# Antibody Fv variants against a Paenibacillus SpoVT-AbrB domain-containing protein

The target, a SpoVT-AbrB domain-containing protein from Paenibacillus: MLKELKIAIDKQQQVSVRTKDGEITVGLPKHSTDPERVKIYTPNEVVSVPLNEINHVMRIIGLPVK

The starting Fv, numbered sequentially along each chain: VH: QVQLQQSAAELARPGASVKMSCKASGYIFSLYNIHWVKQRPGQGLEWIGYIDLFDGKIEYNQNFKDKTTLTADKSSSTAYMQLNSLTSEDSAVYYCARLGKYPPNFYWGQGTLVTVSA VL: DIVLTQSPASLAVSLGQRATISCRASESLDKNGDNFLNWFQQTPGQPPKLLIYGASKLGSGVPARFSGSGSGTDFSLNIHPMEEDDTAMYFCQQSRLLPRTFGGGTKLEIK

Predicted starting complex, target first:
Amino acid sequence: MLKELKIAIDKQQQVSVRTKDGEITVGLPKHSTDPERVKIYTPNEVVSVPLNEINHVMRIIGLPVK
Amino acid sequence: QVQLQQSAAELARPGASVKMSCKASGYIFSLYNIHWVKQRPGQGLEWIGYIDLFDGKIEYNQNFKDKTTLTADKSSSTAYMQLNSLTSEDSAVYYCARLGKYPPNFYWGQGTLVTVSA
Amino acid sequence: DIVLTQSPASLAVSLGQRATISCRASESLDKNGDNFLNWFQQTPGQPPKLLIYGASKLGSGVPARFSGSGSGTDFSLNIHPMEEDDTAMYFCQQSRLLPRTFGGGTKLEIK
Repeated sequence: MLKELKIAIDKQQQVSVRTKDGEITVGLPKHSTDPERVKIYTPNEVVSVPLNEINHVMRIIGLPVK
Repeated sequence: QVQLQQSAAELARPGASVKMSCKASGYIFSLYNIHWVKQRPGQGLEWIGYIDLFDGKIEYNQNFKDKTTLTADKSSSTAYMQLNSLTSEDSAVYYCARLGKYPPNFYWGQGTLVTVSA
Repeated sequence: DIVLTQSPASLAVSLGQRATISCRASESLDKNGDNFLNWFQQTPGQPPKLLIYGASKLGSGVPARFSGSGSGTDFSLNIHPMEEDDTAMYFCQQSRLLPRTFGGGTKLEIK
């Protein structure tokens, strides 16, 4: 859901990103310099996720952005 | 703090079924998968599968597809695993866990012991 | 399925010395320079505890005497100096592909 990513970046909302390999990454999405990727800022890591590997994106509404 | 609280030990007879629970707290339940892992005494760990709590998708290890049923109740933040047609090979500790590539994963329940004896 | 082969199956190490445990994968665990191998410690009657994720990254609250190394198919867990509380089973686990798989375990004891 690329639309949900764009909304979350604009509103500084956390997301849950589900990829084809069964991984779930939760964090604050930000634009990547690579247009085919998104960066997810977790407490421990900045995870670079290829957009073509994303199955689903859920915005975490009401959770404060840090 | 993230906690996965599992149901009490089960004593069952061959051929029966048991259903165990994994109650999650300290996070939004639908944000993470719940994985299940089997450990027989003195042996290694076997991955059983996971349930995606957002859309209900289930991925099974092929070896457990006919043995296990994974379900969840979002209103109680509880995941369940049912074991069917029990044999002595099913005697093990069963863990629920959040597993993945990165933190904040790697939380495990305390385990549910299943003992199958005639 | 990705098979993880640990060696040795059992290891005894004197206090203060170095323990080294190996994990070999049947397929590469590398994707874009990241290696998706975790190490867990398990004491009897307890669930596994994360030590290392991403082959070499230290888990939260884990002492620096634990370290991980390796890439591709060959990985190691290192414990130096060995302490009494390190007596446990150690498992590697891969998160690159489904099904998730575990190594067979290594029992580590004080010599």

All structures and outcomes here are computed, not measured.

## 1. VH F54E and VL L98N

Together, VH F54E and VL L98N are expected to weaken the complex. In the parent, the starting Fv, VH F54 lies against target R18, H56 and M58, and VL L98 against target D21. Both hydrophobic side chains become polar, but the variant has no reliable pose to show which matters.

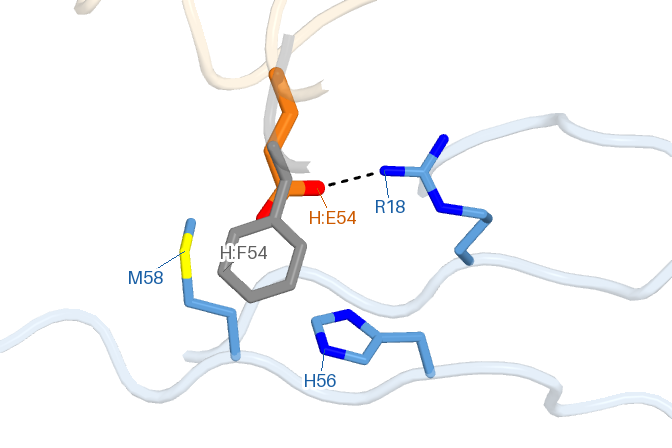
VH F54E near target R18, H56 and M58, with the old side chain gray, the new one orange and target residues blue. Only one of the repeated predictions is pictured each time, with dashes for its possible hydrogen bonds; the text follows the consensus of the predictions, so the two can differ.

## 2. VH F54Y and VL N32R

After VH F54Y and VL N32R, the interface is plausibly about as stable as before. The tyrosine keeps the ring's packing and adds a hydrogen bond to target H56. VL R32 reaches target P50 but brings positive charge close to target R37. Gains and repulsion may cancel, and the parent stays.

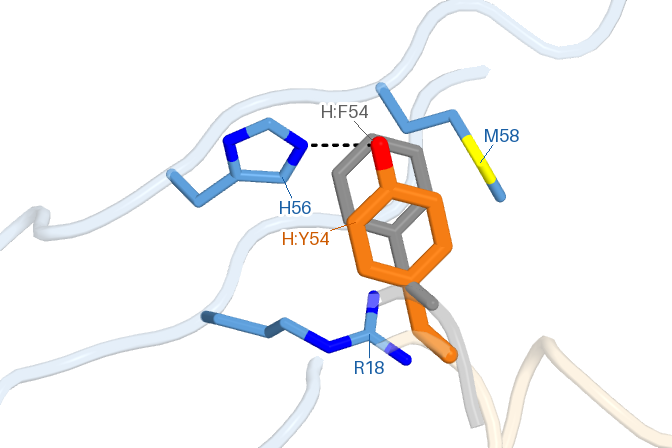
VH F54Y with target R18, H56 and M58.

## 3. VH F54E and VH P103S

Modelled with the target, the VH F54E/P103S variant seems a stronger binder, and becomes the parent. VH E54 trades aromatic packing for a salt bridge to target R18, while position 103 moves from target N44 to V47. The pose shifts, loosening some CDR-H1 contacts and settling VH Y102 against target T19 and V49. Since F54E also appears in the weaker first variant, its accompanying substitution evidently matters.

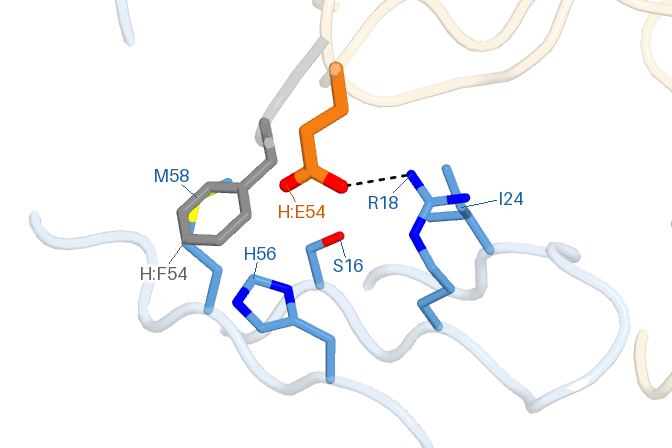
VH F54E with target S16, R18, I24, H56 and M58.

## 4. VH Y32K and VH L99W

Versus the parent, VH Y32K with VH L99W is predicted to bind worse. VH Y32 covers target V26, whereas VH L99 only grazes target E23. Charge beside a valine or excess bulk in CDR-H3 could be responsible, but no dependable pose emerges to decide.

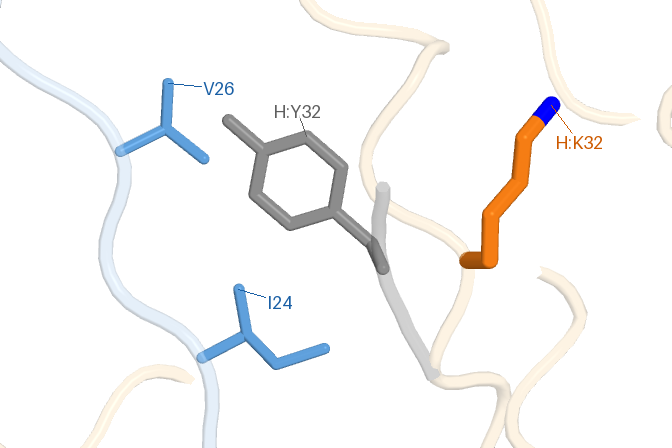
VH Y32K, laid onto the parent's pose, with target I24 and V26.

## 5. VH P104G

VH P104G is expected to strengthen the complex, and is carried forward. The proline rests against target E45; the glycine hydrogen-bonds to it through its backbone. Removing the ring frees an amide and relaxes CDR-H3, which probably permits that bond. Elsewhere, VH Y50 gains a hydrogen bond to the backbone of target D21.

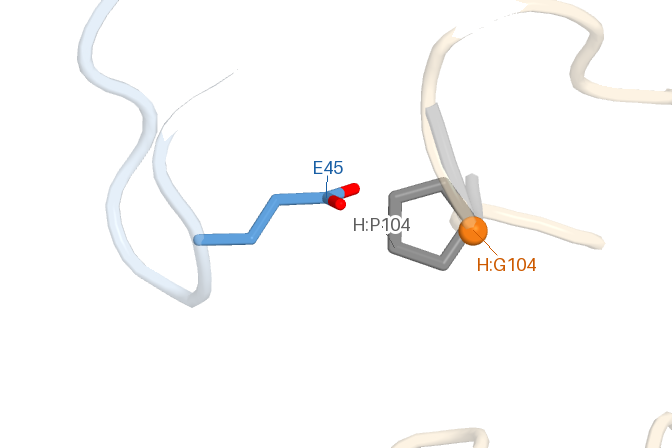
VH P104G with target E45.

## 6. VL K31N and VL D34W

With VL K31N and VL D34W, the interface is plausibly far less stable. In the parent's CDR-L1, K31 forms a salt bridge with target E53, and D34 with target R37. The variant discards these complementary charges and cannot be placed with confidence, so their separate contributions remain unclear.

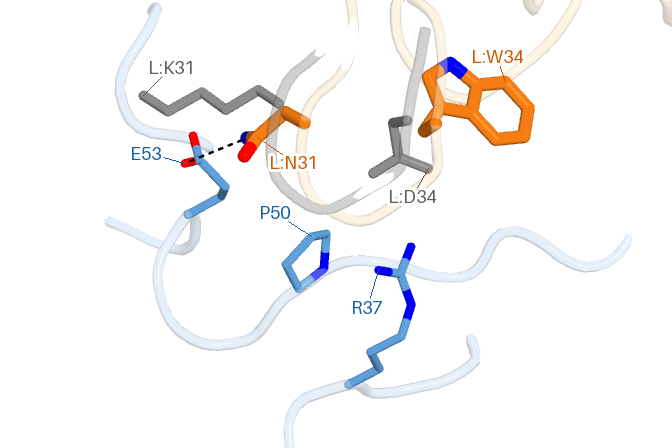
VL K31N and D34W with target R37, P50 and E53.

## 7. VH K101R

In the model, VH K101R seems no different as a binder. Arginine reproduces the lysine's salt bridge to target D21 and its packing against target D21 and E23. Either long, positive side chain appears to serve, and the parent keeps lysine.

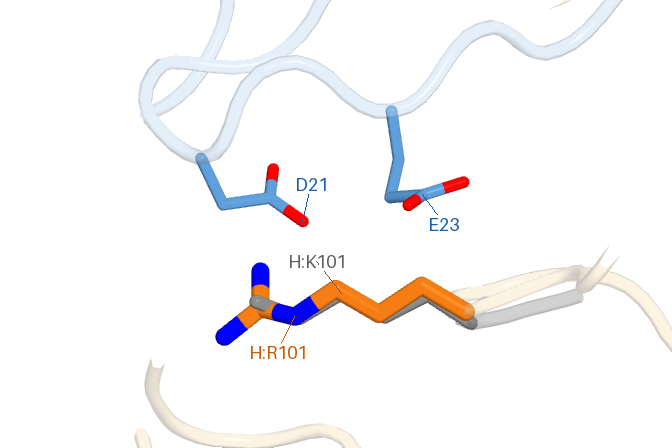
VH K101R with target D21 and E23.

## 8. VL N32T and VL D34W

Against the parent, VL N32T with VL D34W is predicted to bind far worse. VL N32 now hydrogen-bonds to target R37, N52 and E53 and lies against P50. The shorter threonine may not sustain that network, and tryptophan cannot replace the salt bridge to target R37. Again no reliable pose results; D34W, shared with variant 6, is a suspect.

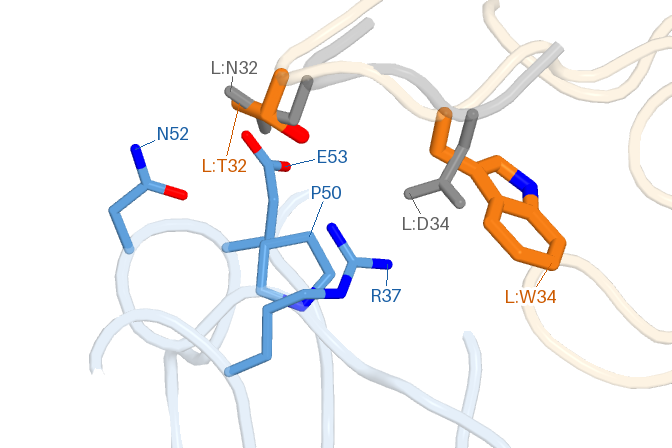
VL N32T and D34W with target R37, P50, N52 and E53.

## 9. VH S103R

VH S103R is expected to weaken the complex. The serine only brushes target E45 and V47, while arginine packs against both, reaches target T25 and T42, and forms a salt bridge with E45. These richer contacts do not explain the loss, though confining a large charged side chain may be costly.

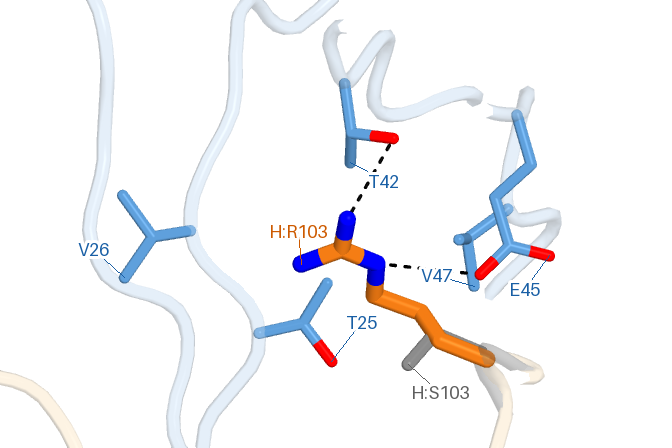
VH S103R with target T25, T42, E45 and V47.

## 10. VH N105H and VL D34L

The interface after VH N105H and VL D34L is plausibly less stable. VH H105 turns glancing contacts into packing on target T42 and a hydrogen bond to target N44. VL L34 lies against target R37 and P50 but cannot pair with the arginine's charge. That lost salt bridge is the likelier cause, although neither substitution is tested alone.

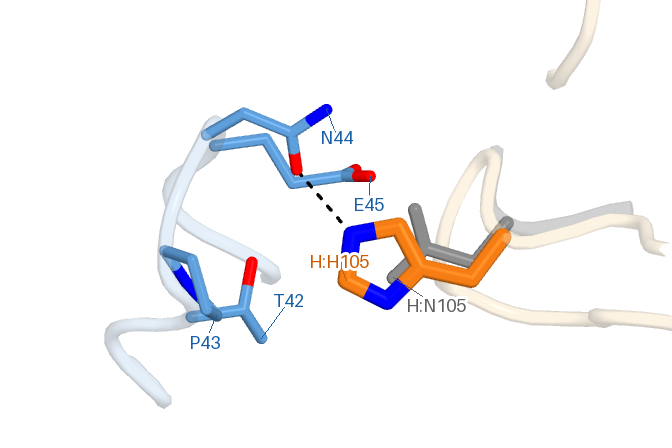
VH N105H with target T42, P43, N44 and E45.

## 11. VH D52E and VL D34L

Modelled with the target, the variant carrying VH D52E and VL D34L seems a much weaker binder. VH D52 normally forms a salt bridge with target R18. Glutamate keeps the charge but is longer, which may spoil the geometry, while VL D34L again removes the partner of target R37. Without a trustworthy pose, this remains conjecture.

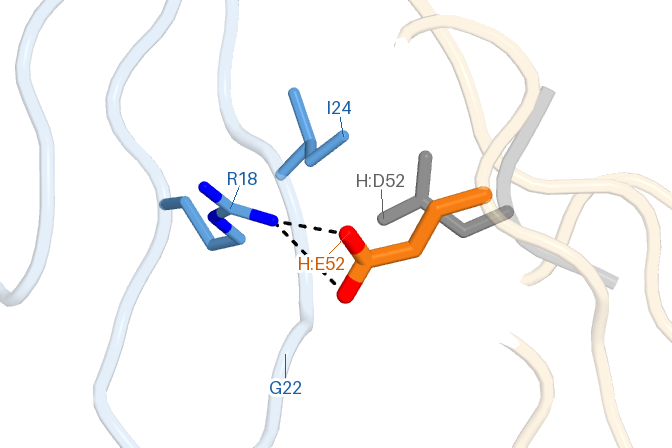
VH D52E with target R18, G22 and I24.

## 12. VH Y102M

Versus the parent, VH Y102M is predicted to bind worse. The tyrosine lies across target T19, V49 and P50. Methionine keeps P50 and reaches target E53, but leaves T19 and V49. CDR-H3 gains backbone hydrogen bonds to target E23, while VH L31, Y50 and E54 lose contacts. A broad ring probably seats the loop better than a flexible chain.

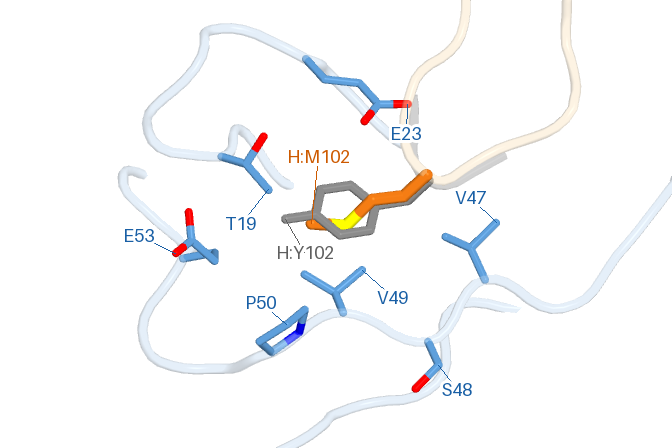
VH Y102M with target T19, E23, V49, P50 and E53.

## 13. VH Y50K

VH Y50K is expected to strengthen the complex greatly, and gives the new parent. Lysine gives up the ring's packing on target G22, keeps the hydrogen bond to the backbone of target D21, and adds a salt bridge to target E23. Matching the charge of this acidic turn is the likely source of the gain.

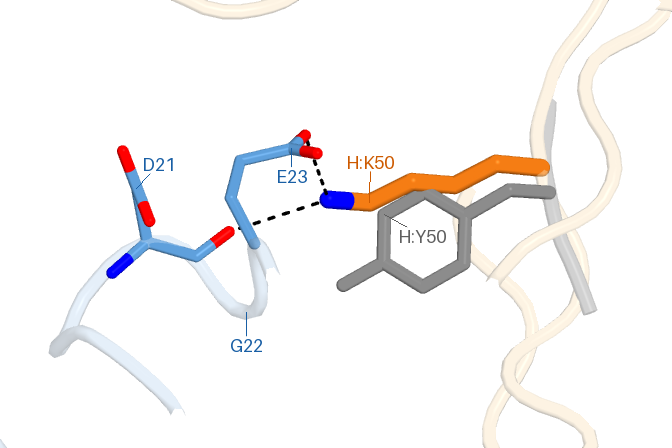
VH Y50K with target D21, G22 and E23.

## 14. VH K50Y and VL N32R

After VH K50Y and VL N32R, the interface is plausibly far less stable. VL R32 gains a salt bridge to target E53 and a hydrogen bond to target N52, but restoring VH Y50 forfeits the bridge to target E23. Given variant 13, the reversion probably dominates.

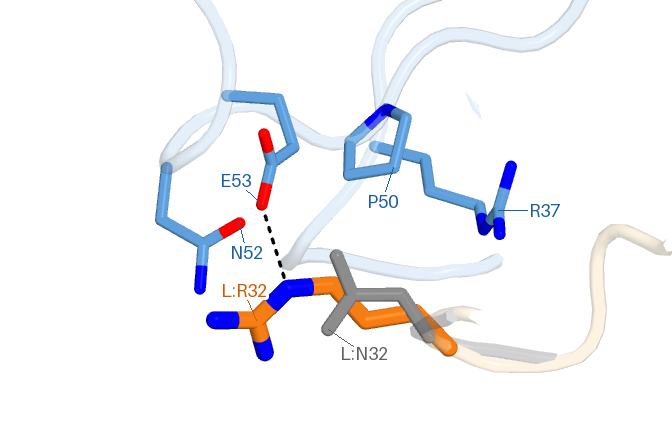
VL N32R with target R37, P50, N52 and E53.

## 15. VH I28T and VH D55N

The modelled VH I28T/D55N variant seems a stronger binder, and replaces the parent. Position 28 loses a faint contact with target P64, and position 55 loses its salt bridge to target R18. The contacts do not account for the gain. Perhaps, with VH D52 and E54 nearby, R18 already has enough acidic partners.

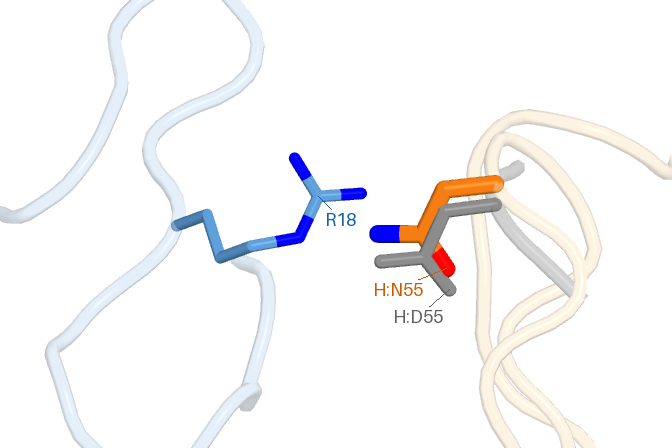
VH D55N with target R18.

## 16. VH Y102R

Against the parent, VH Y102R is predicted to bind far worse. Arginine still lies on target V49 and P50 but loses T19, and VL Y53 no longer packs against target E45. As with methionine, a flexible chain seems a poor substitute for the ring, and charge may suit this largely nonpolar patch even less.

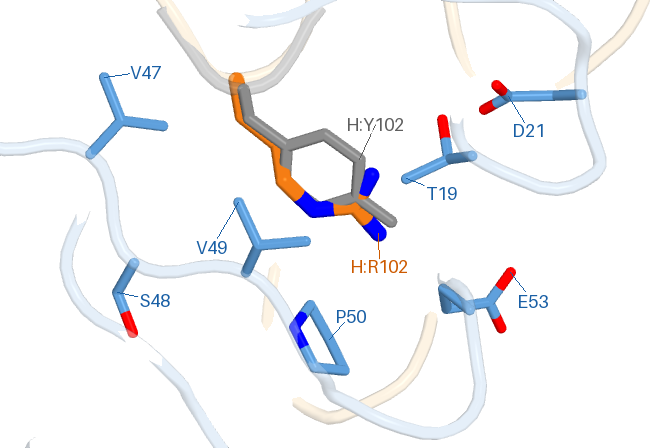
VH Y102R with target T19, V49 and P50.

## 17. VH E54F and VH S103P

VH E54F with VH S103P is expected to weaken the complex greatly. Reversing variant 3 keeps position 54 against target M58 but removes its salt bridge to R18. VH P103 packs on target E45 and the pose shifts: VH Y102 leaves target T19 and P50, and VH G104 loses its hydrogen bond to E45. Proline may constrain CDR-H3 unfavorably, though the reversions are not separated.

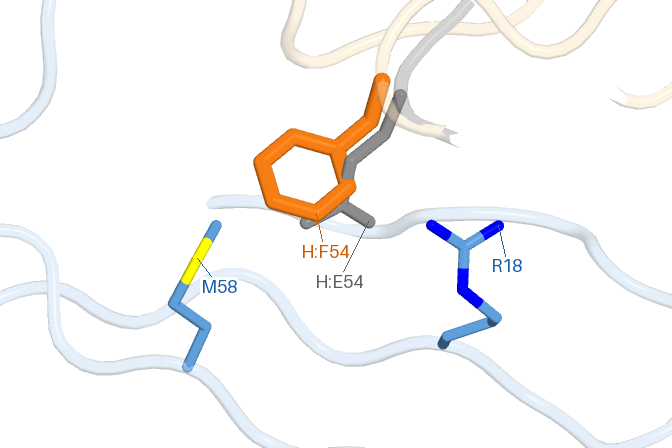
VH E54F with target R18 and M58.

## 18. VH L53I and VH N105P

With VH L53I and VH N105P, the interface is plausibly more stable, and both are kept. Position 53 makes no lasting target contact before or after, and position 105 still only skims target N44. VH N33 regains packing on target I24, while VH E54 loses its bridge to target R18 and VH Y102 leaves T19. The contacts offer little explanation; proline might help set the loop's shape.

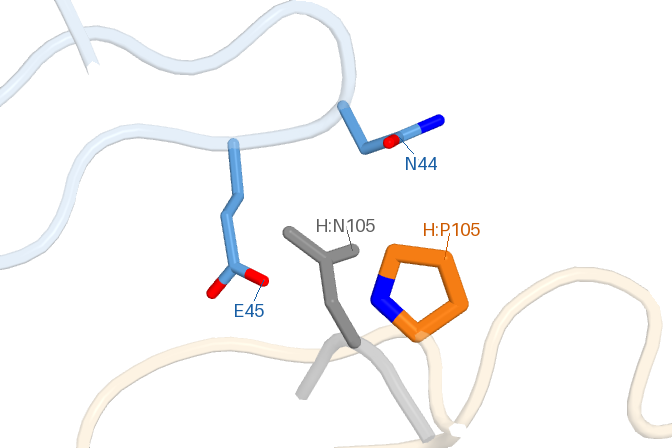
VH N105P with target N44 and E45.

## The best design and what the target favors

Variant 18 is the best overall, with a confidently modelled interface and far stronger predicted binding than the start. It carries VH I28T, Y50K, L53I, F54E, D55N, P103S, P104G and N105P, with VL unchanged.

Its sequence: VH: QVQLQQSAAELARPGASVKMSCKASGYTFSLYNIHWVKQRPGQGLEWIGKIDIENGKIEYNQNFKDKTTLTADKSSSTAYMQLNSLTSEDSAVYYCARLGKYSGPFYWGQGTLVTVSA VL: DIVLTQSPASLAVSLGQRATISCRASESLDKNGDNFLNWFQQTPGQPPKLLIYGASKLGSGVPARFSGSGSGTDFSLNIHPMEEDDTAMYFCQQSRLLPRTFGGGTKLEIK

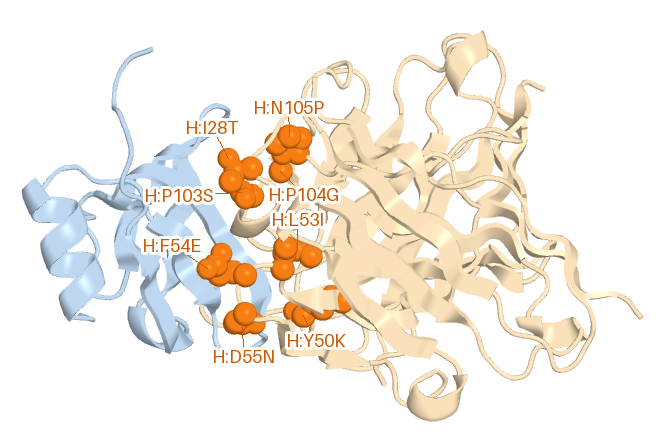
The final complex, with the target pale blue, the Fv pale orange and side chains that differ from the start as orange spheres.

The predictions favor positive charge facing target D21 and E23: lysine at VH 50, the clearest single gain, and lysine or arginine at VH 101, supported by VL R100. They favor keeping VH D52 opposite target R18, and VL K31, N32 and D34 around target E53 and R37, although these positions change only in paired substitutions.

Target V49 and P50 appear to want the aromatic ring of VH Y102, while VH L31, Y32 and N33 cover target I60, V26 and I24. Near target E45, which VL Y53 also engages, the models prefer glycine at VH 104 and the small serine at VH 103, the latter introduced together with VH E54.

The predictions argue against flexible replacements for VH Y102, arginine at VH 103, and hydrophobic residues at VL 34, which appear only in weaker variants. An added salt bridge is no guarantee of a predicted gain, so each needs judging in its surroundings.